# Side-chain changes in a minibinder against a MerR family regulator

The target is a MerR family transcriptional regulator from Thermodesulfobacteriota, or possibly one domain of it. Its site combines a hydrophobic patch near the N-terminus with a border rich in lysine and arginine.

Target sequence: MKKNEAIFSIGVAAKILEVHPRTLRIYEKEGLIRPVRRGSRRYYSMDNIQWINCLRKMIHEKGLNLAGVKELLKYAPCWSIVGCPPEVRNRCTAYLSVVRKDETEQ

Starting binder, 76 residues: PSAAERTLEEAREVLPAIREIALPQGDYPSLRMRMTAVRVVVRELLKDPNNPDAIEAWEGFKRLVHGMAREWRRRQ

The binder initially laid its second and third helices across target I7, F8, I16 and M46, with acidic side chains meeting target K15, R38 and R41. Every structure and binding outcome here was computed rather than measured. Each variant was compared with the parent sequence, meaning the best design up to that point.

## D53W+R63Y

In helix 3, binder D53 hydrogen-bonded to target S9 and formed a salt bridge with target R41, while binder R63 paired with target E5. With both changed, predicted affinity worsened sharply. No reliable bound arrangement emerged. Lost charge pairs or added bulk could have been responsible, but neither change was isolated.

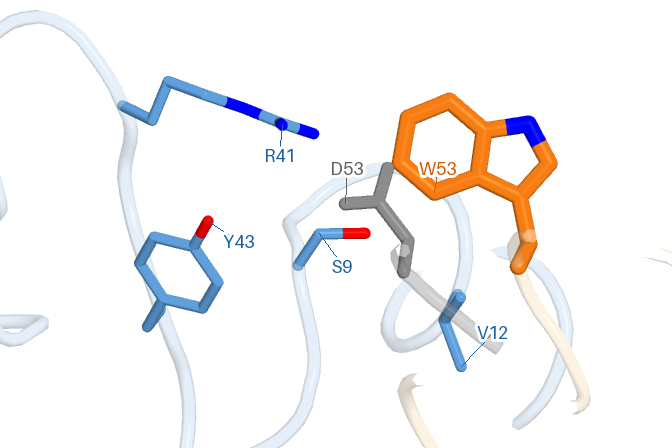
D53W overlaid on the parent's pose near target S9, V12, R41 and Y43, with the old side chain gray, the new one orange and target residues blue. In every panel, a dashed line is a polar contact in that particular model; a bond that most other predictions lack is treated as absent in the text.

## G60L

Binder G60, in helix 3, only grazed target I7. The modelled effect of leucine was strongly unfavorable for binding. The binder could no longer be placed with confidence, suggesting that the helix ran too close to the target here to accommodate a large side chain.

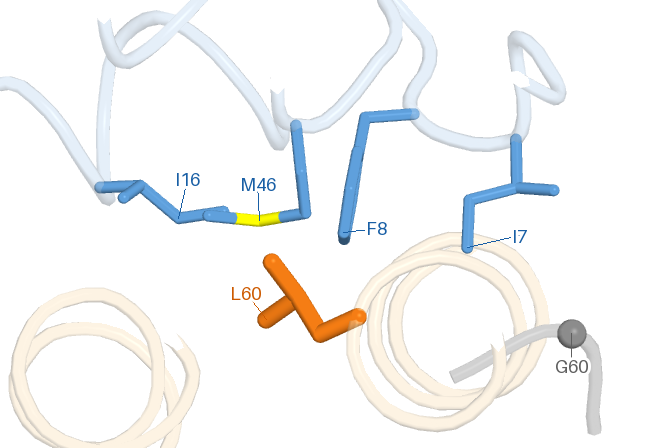
G60L overlaid on the parent's pose near target I7, F8, I16 and M46.

## A37F+D53M

Binder A37, in helix 2, rested against target F8 and I16, and binder D53 engaged target S9 and R41. Per the model, binding fell far below the parent's. There was no dependable complex to inspect, so crowding by phenylalanine and loss of the aspartate's charge both remained plausible causes.

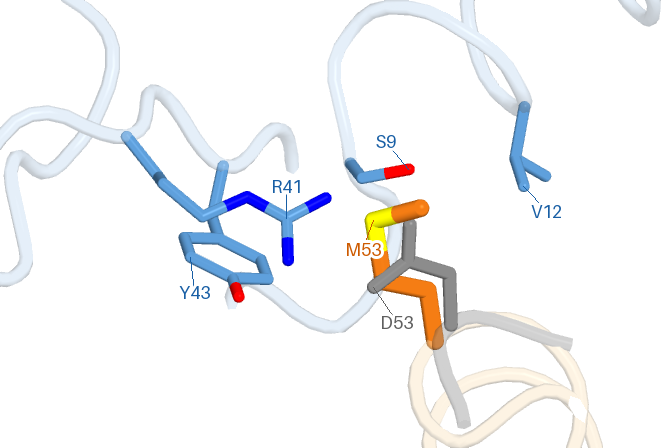
D53M overlaid on the parent's pose near target S9 and R41.

## V40W+A57Y

Binder V40, in helix 2, touched target K15 and I16, while binder A57, in helix 3, sat against target F8. This variant was predicted to bind far more weakly than the parent. Its placement was uncertain, perhaps because one or both rings exceeded the available space.

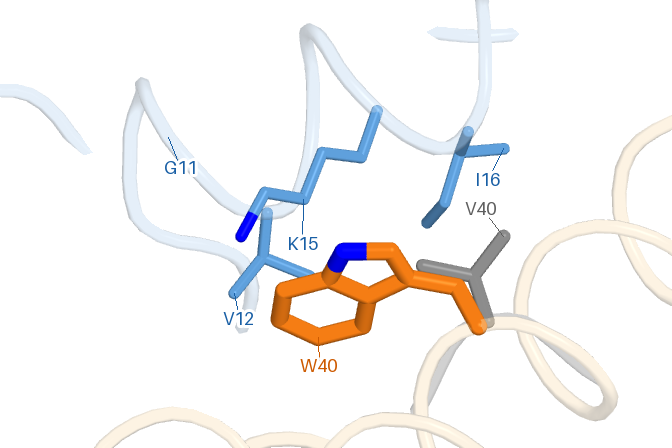
V40W overlaid on the parent's pose near target V12, K15 and I16.

## R34Y

Binder R34, in helix 2, scarcely reached target M46. With tyrosine, predicted affinity improved, and R34Y was carried forward. The ring settled against that methionine, while binder M33 gained contact with target Q50 and binder L64 with target K2. An aromatic face probably suited the nonpolar methionine better than a charged arginine did.

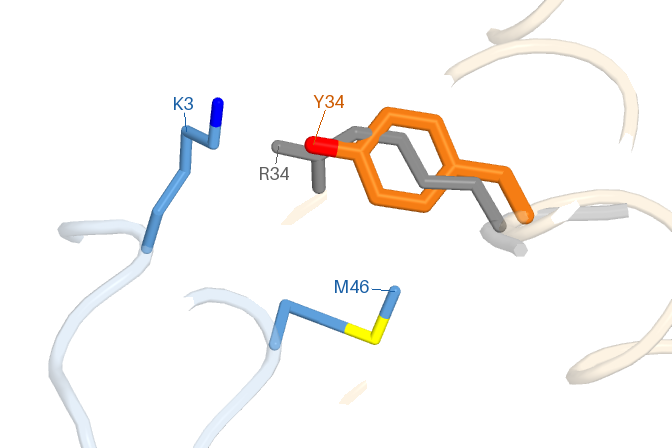
R34Y beside target K3 and M46.

## P29E+R63K

Binder P29, in helix 2, touched target V88, and binder R63 lay against target M1 while pairing with target E5. The computed effect was favorable for binding, so both changes joined the parent sequence.

Binder E29 hydrogen-bonded to target N53 and formed a salt bridge with target K57, whereas binder K63 retained only target M1. Binder M33 lost target Q50, and binder E56 lost a hydrogen bond to target Y43. The new polar contacts may have outweighed these losses, though neither change was tested alone.

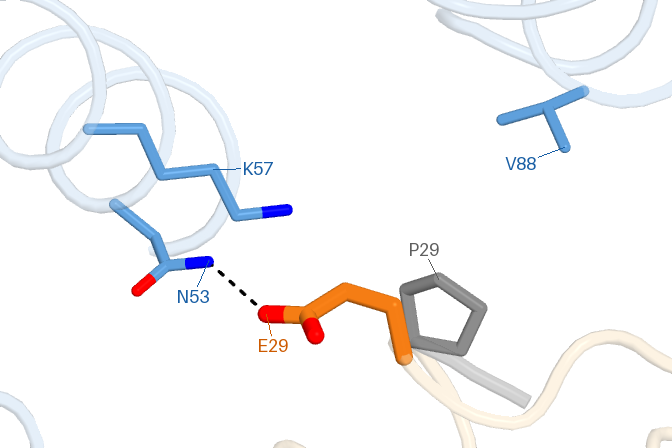
P29E beside target N53, K57 and V88.

## Q25E+E56Y

Binder Q25, in helix 1, leaned on target R91, and binder E56, in helix 3, paired with target R38. Modelled binding moved neither clearly up nor down, and the parent stayed. Binder E25 made a salt bridge and a backbone hydrogen bond with target R91. The tyrosine touched target I7 and Y43 and hydrogen-bonded to target R38. Gaining one charge pair may have offset losing another.

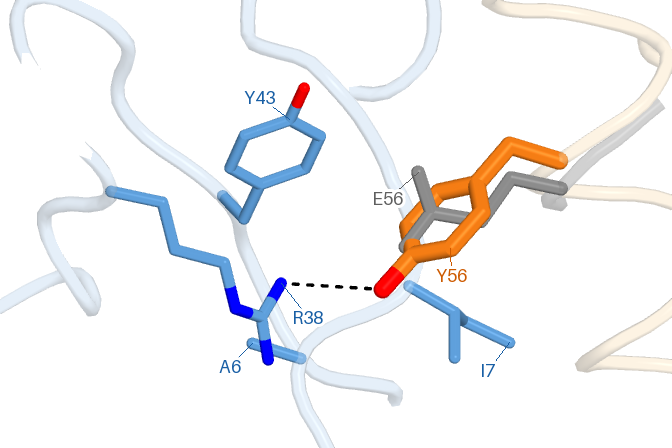
E56Y beside target I7, R38 and Y43.

## A37V

In this parent, binder A37 only brushed target I16. The valine variant was predicted to bind more strongly and became the parent sequence. Valine reached target F8, I16 and M46, and binder M33 gained contacts with target M46, I49 and N53. Two extra methyl groups apparently filled a small hydrophobic gap.

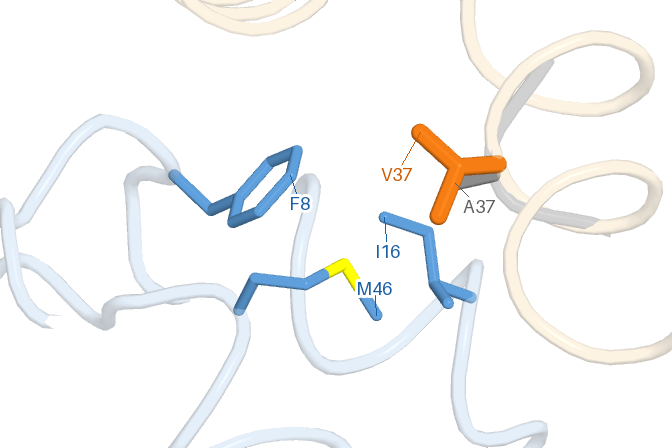
A37V beside target F8, I16 and M46.

## L64I

Binder L64, in helix 3, contacted target M1, K2, K3 and M46. Predicted affinity was roughly maintained with isoleucine, and the change was not kept. All four partners remained, with some contacts reshuffled elsewhere, suggesting that either branching pattern fitted here.

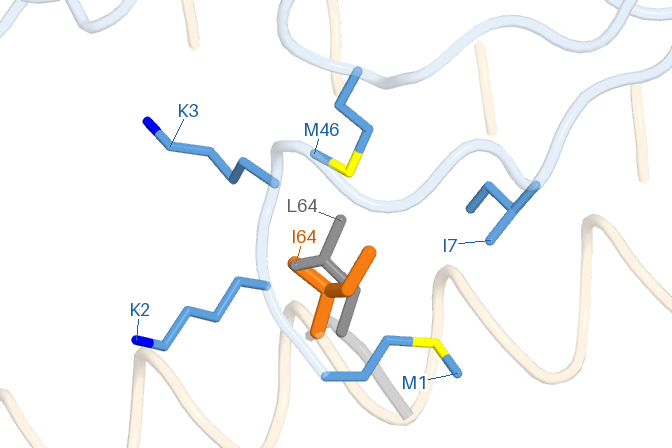
L64I beside target M1, K2, K3 and M46.

## A57V

Binder A57 rested on target F8. The predicted effect of valine was unfavorable for binding. It added contact with target V12, but among other shifts, binder E56 lost its salt bridge to target R38 and binder E29 its hydrogen bond to target N53. The extra bulk may have nudged the binder out of position, at a cost that new hydrogen bonds elsewhere did not repay.

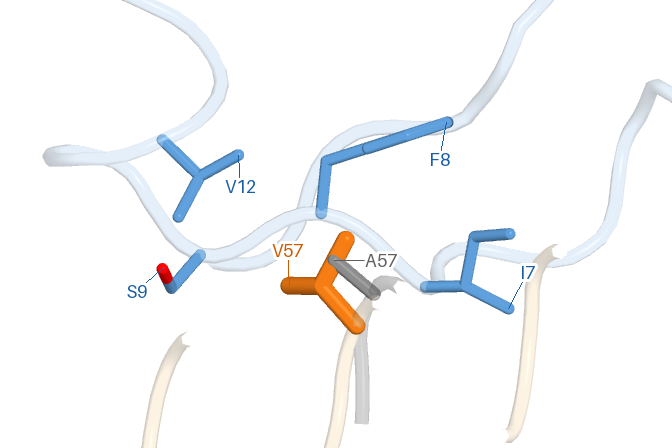
A57V beside target F8 and V12.

## V37Y

Binder V37 nestled among target F8, I16 and M46. Per the model, tyrosine sent binding steeply downward. The ring exchanged target M46 for V12, binder M33 lost target M46 and N53 while gaining Q50, and the salt bridge to target R38 disappeared. Tyrosine was probably too large for the gap.

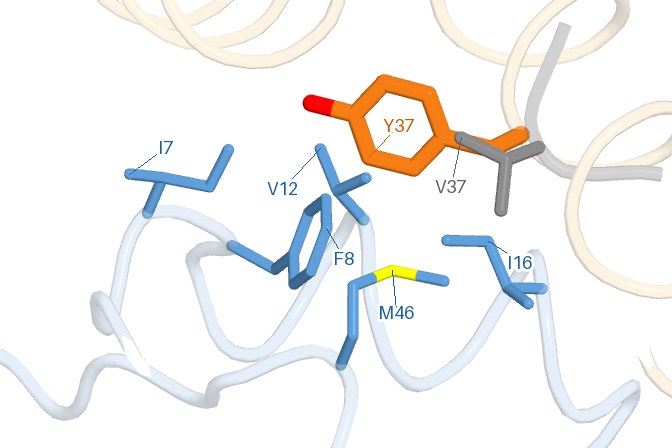
V37Y beside target F8, V12, I16 and M46.

## F61K

Binder F61, in helix 3, made only glancing contact with target I7, F8 and M46. The lysine variant was predicted to bind far more weakly, and no trustworthy complex emerged. Those light contacts hardly explained so large a loss. Charge may have been unwelcome beside the hydrophobic patch, or the ring may have supported the binder's fold.

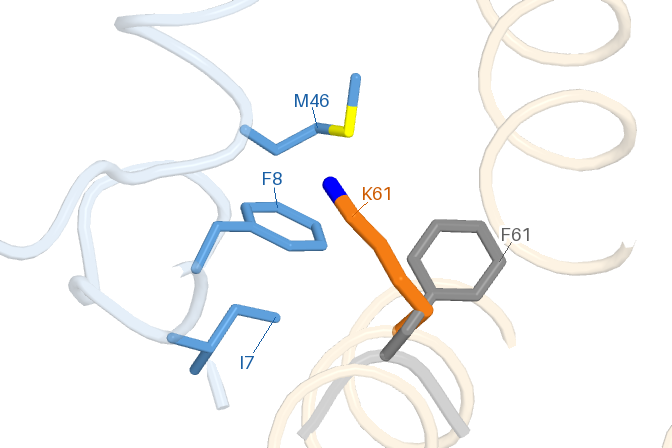
F61K overlaid on the parent's pose near target I7, F8 and M46.

## D53I

Binder D53 still held its hydrogen bond to target S9 and salt bridge to target R41. With isoleucine, predicted affinity worsened. The new side chain merely skimmed target S9, V12 and R41, and binder E56 slipped off target Y43. Losing both polar interactions was the likely cost.

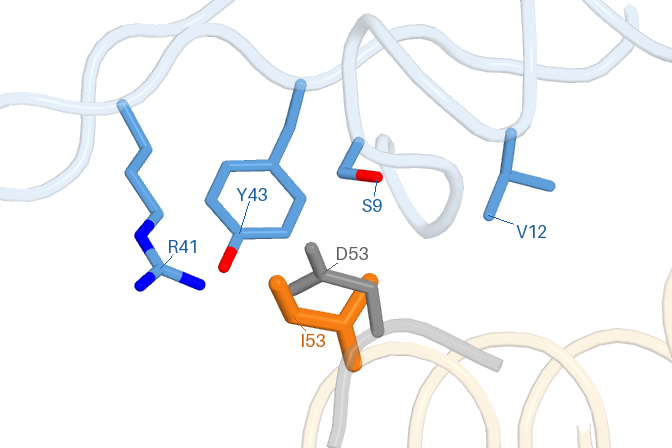
D53I beside target S9, V12 and R41.

## E44D

Binder E44, in helix 2, lay against target K15. Shortening it was about neutral for computed binding, so glutamate stayed. Aspartate formed a salt bridge with that lysine, perhaps adding little because water competes for charged groups at an interface's edge.

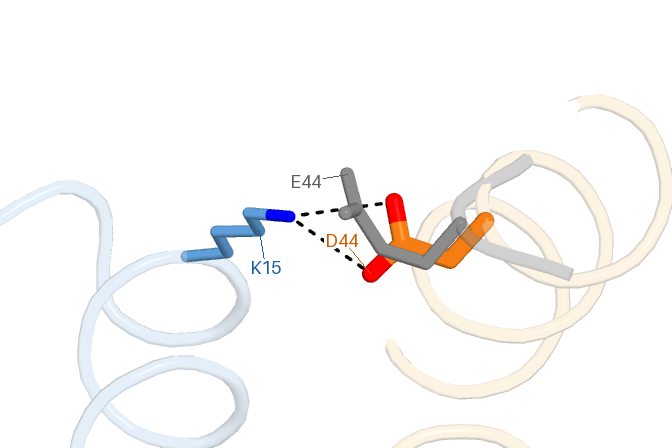
E44D beside target K15.

## E56F

Binder E56 paired with target R38 and touched target Y43. With phenylalanine, modelled binding stayed about level, leaving the parent in place. The ring lay against target I7 and Y43, so nonpolar contact seemingly compensated for the missing salt bridge.

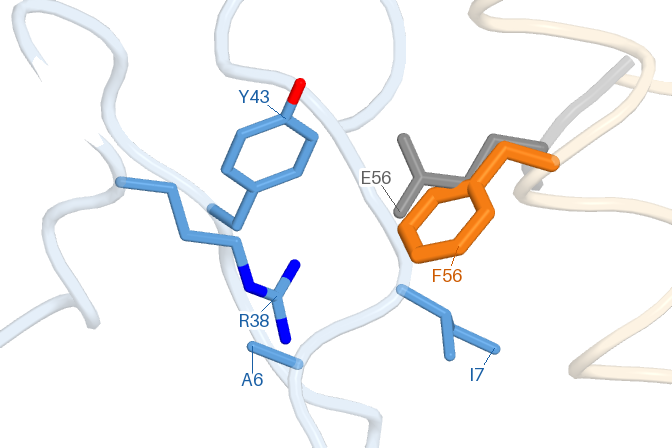
E56F beside target I7, R38 and Y43.

## V37L+K63F

Binder V37 contacted target F8, I16 and M46, and binder K63 touched target M1. This variant was predicted to bind much more weakly than the parent. Leucine kept the same three partners, but phenylalanine found no stable one. Binder L64 also lost target M1, and binder E29 its hydrogen bond to target N53. Either leucine's longer reach or the lysine's replacement could have disturbed the fit.

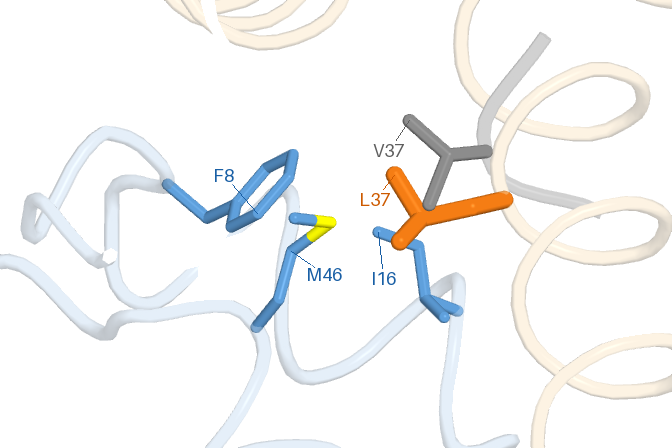
V37L beside target F8, I16 and M46.

## D53S+L64G

Binder D53 linked target S9 and R41, while binder L64 covered target M1, K2, K3 and M46. Predicted affinity worsened after the double change. Serine kept only the hydrogen bond to target S9, glycine hardly reached target M1, and several contacts elsewhere vanished. Both the missing charge and the lost packing may have contributed.

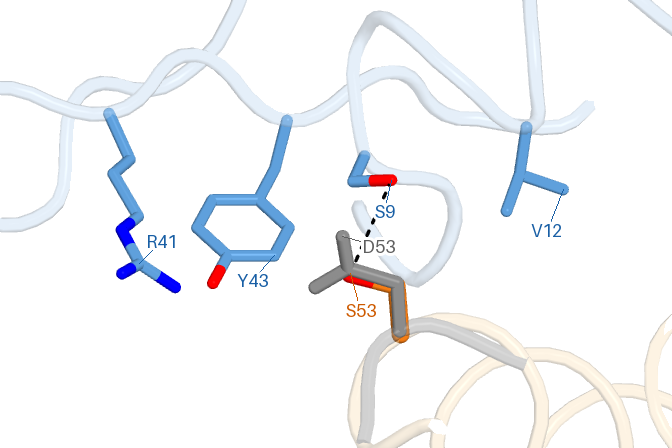
D53S beside target S9 and R41.

## D53Y

Binder D53, the partner of target S9 and R41, was changed to tyrosine. The computed effect was roughly neutral for binding, and aspartate was retained. Tyrosine lay against both residues and hydrogen-bonded to the arginine, while binder E56 gained a hydrogen bond to target Y43. Keeping a polar link to target R41 may explain why it fared better than isoleucine.

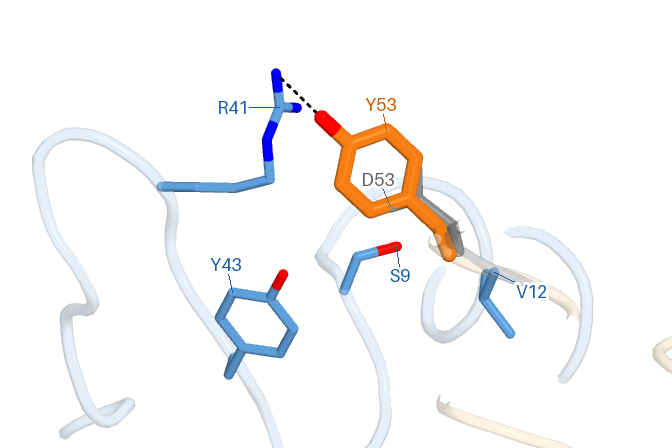
D53Y beside target S9, R41 and Y43.

## V40D+G60F

Binder V40 sat against target K15 and I16, and binder G60 lightly touched target M1 and I7. Per the model, binding dropped sharply, leaving no convincing bound arrangement. Crowding at binder position 60 would agree with G60L, although placing a charge beside target I16 could also have hurt.

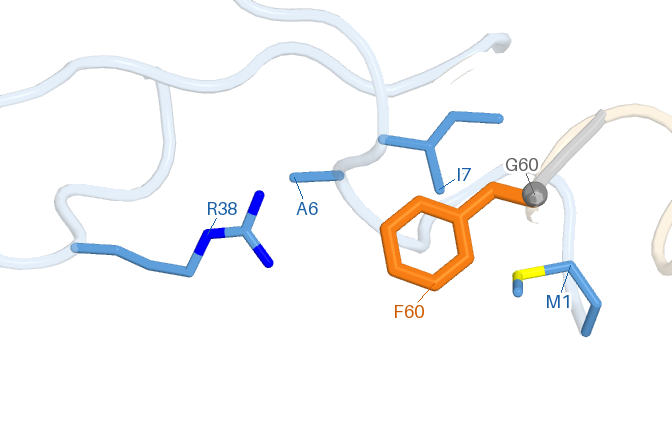
G60F overlaid on the parent's pose near target M1, A6, I7 and R38.

## What this target wants from a binder

The best design carried P29E+R34Y+A37V+R63K. Its predicted binding was far better than the starting binder's, and its interface was modelled with confidence.

Final sequence: PSAAERTLEEAREVLPAIREIALPQGDYESLRMYMTVVRVVVRELLKDPNNPDAIEAWEGFKKLVHGMAREWRRRQ

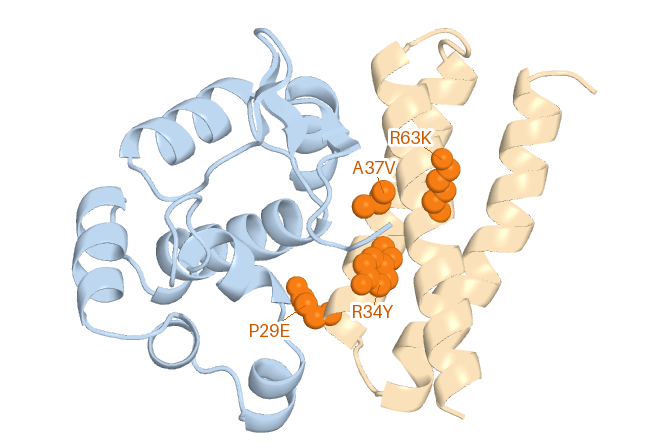
The final complex, with the target pale blue, the binder pale orange and side chains that differ from the start as orange spheres.

The predictions favored a closely fitted hydrophobic center: binder V37 against target F8, I16 and M46, and binder Y34 against target M46. Binder M33 and V40 extended this surface, and either leucine or isoleucine served at binder position 64.

Around that center, they favored polar partners for the target's basic residues. Binder position 53 did best with aspartate or tyrosine engaging target R41. Binder E29 met target N53 and K57, although its benefit was seen only together with R63K. Binder position 44 accepted either acid, and position 56 accepted glutamate or an aromatic ring.

On the binder, the predictions argued against tyrosine at 37, isoleucine at 53, lysine in place of F61, and enlarging A57 or G60. Added bulk appeared useful only where there was room: the same alanine-to-valine change improved predicted binding at position 37 and weakened it at 57.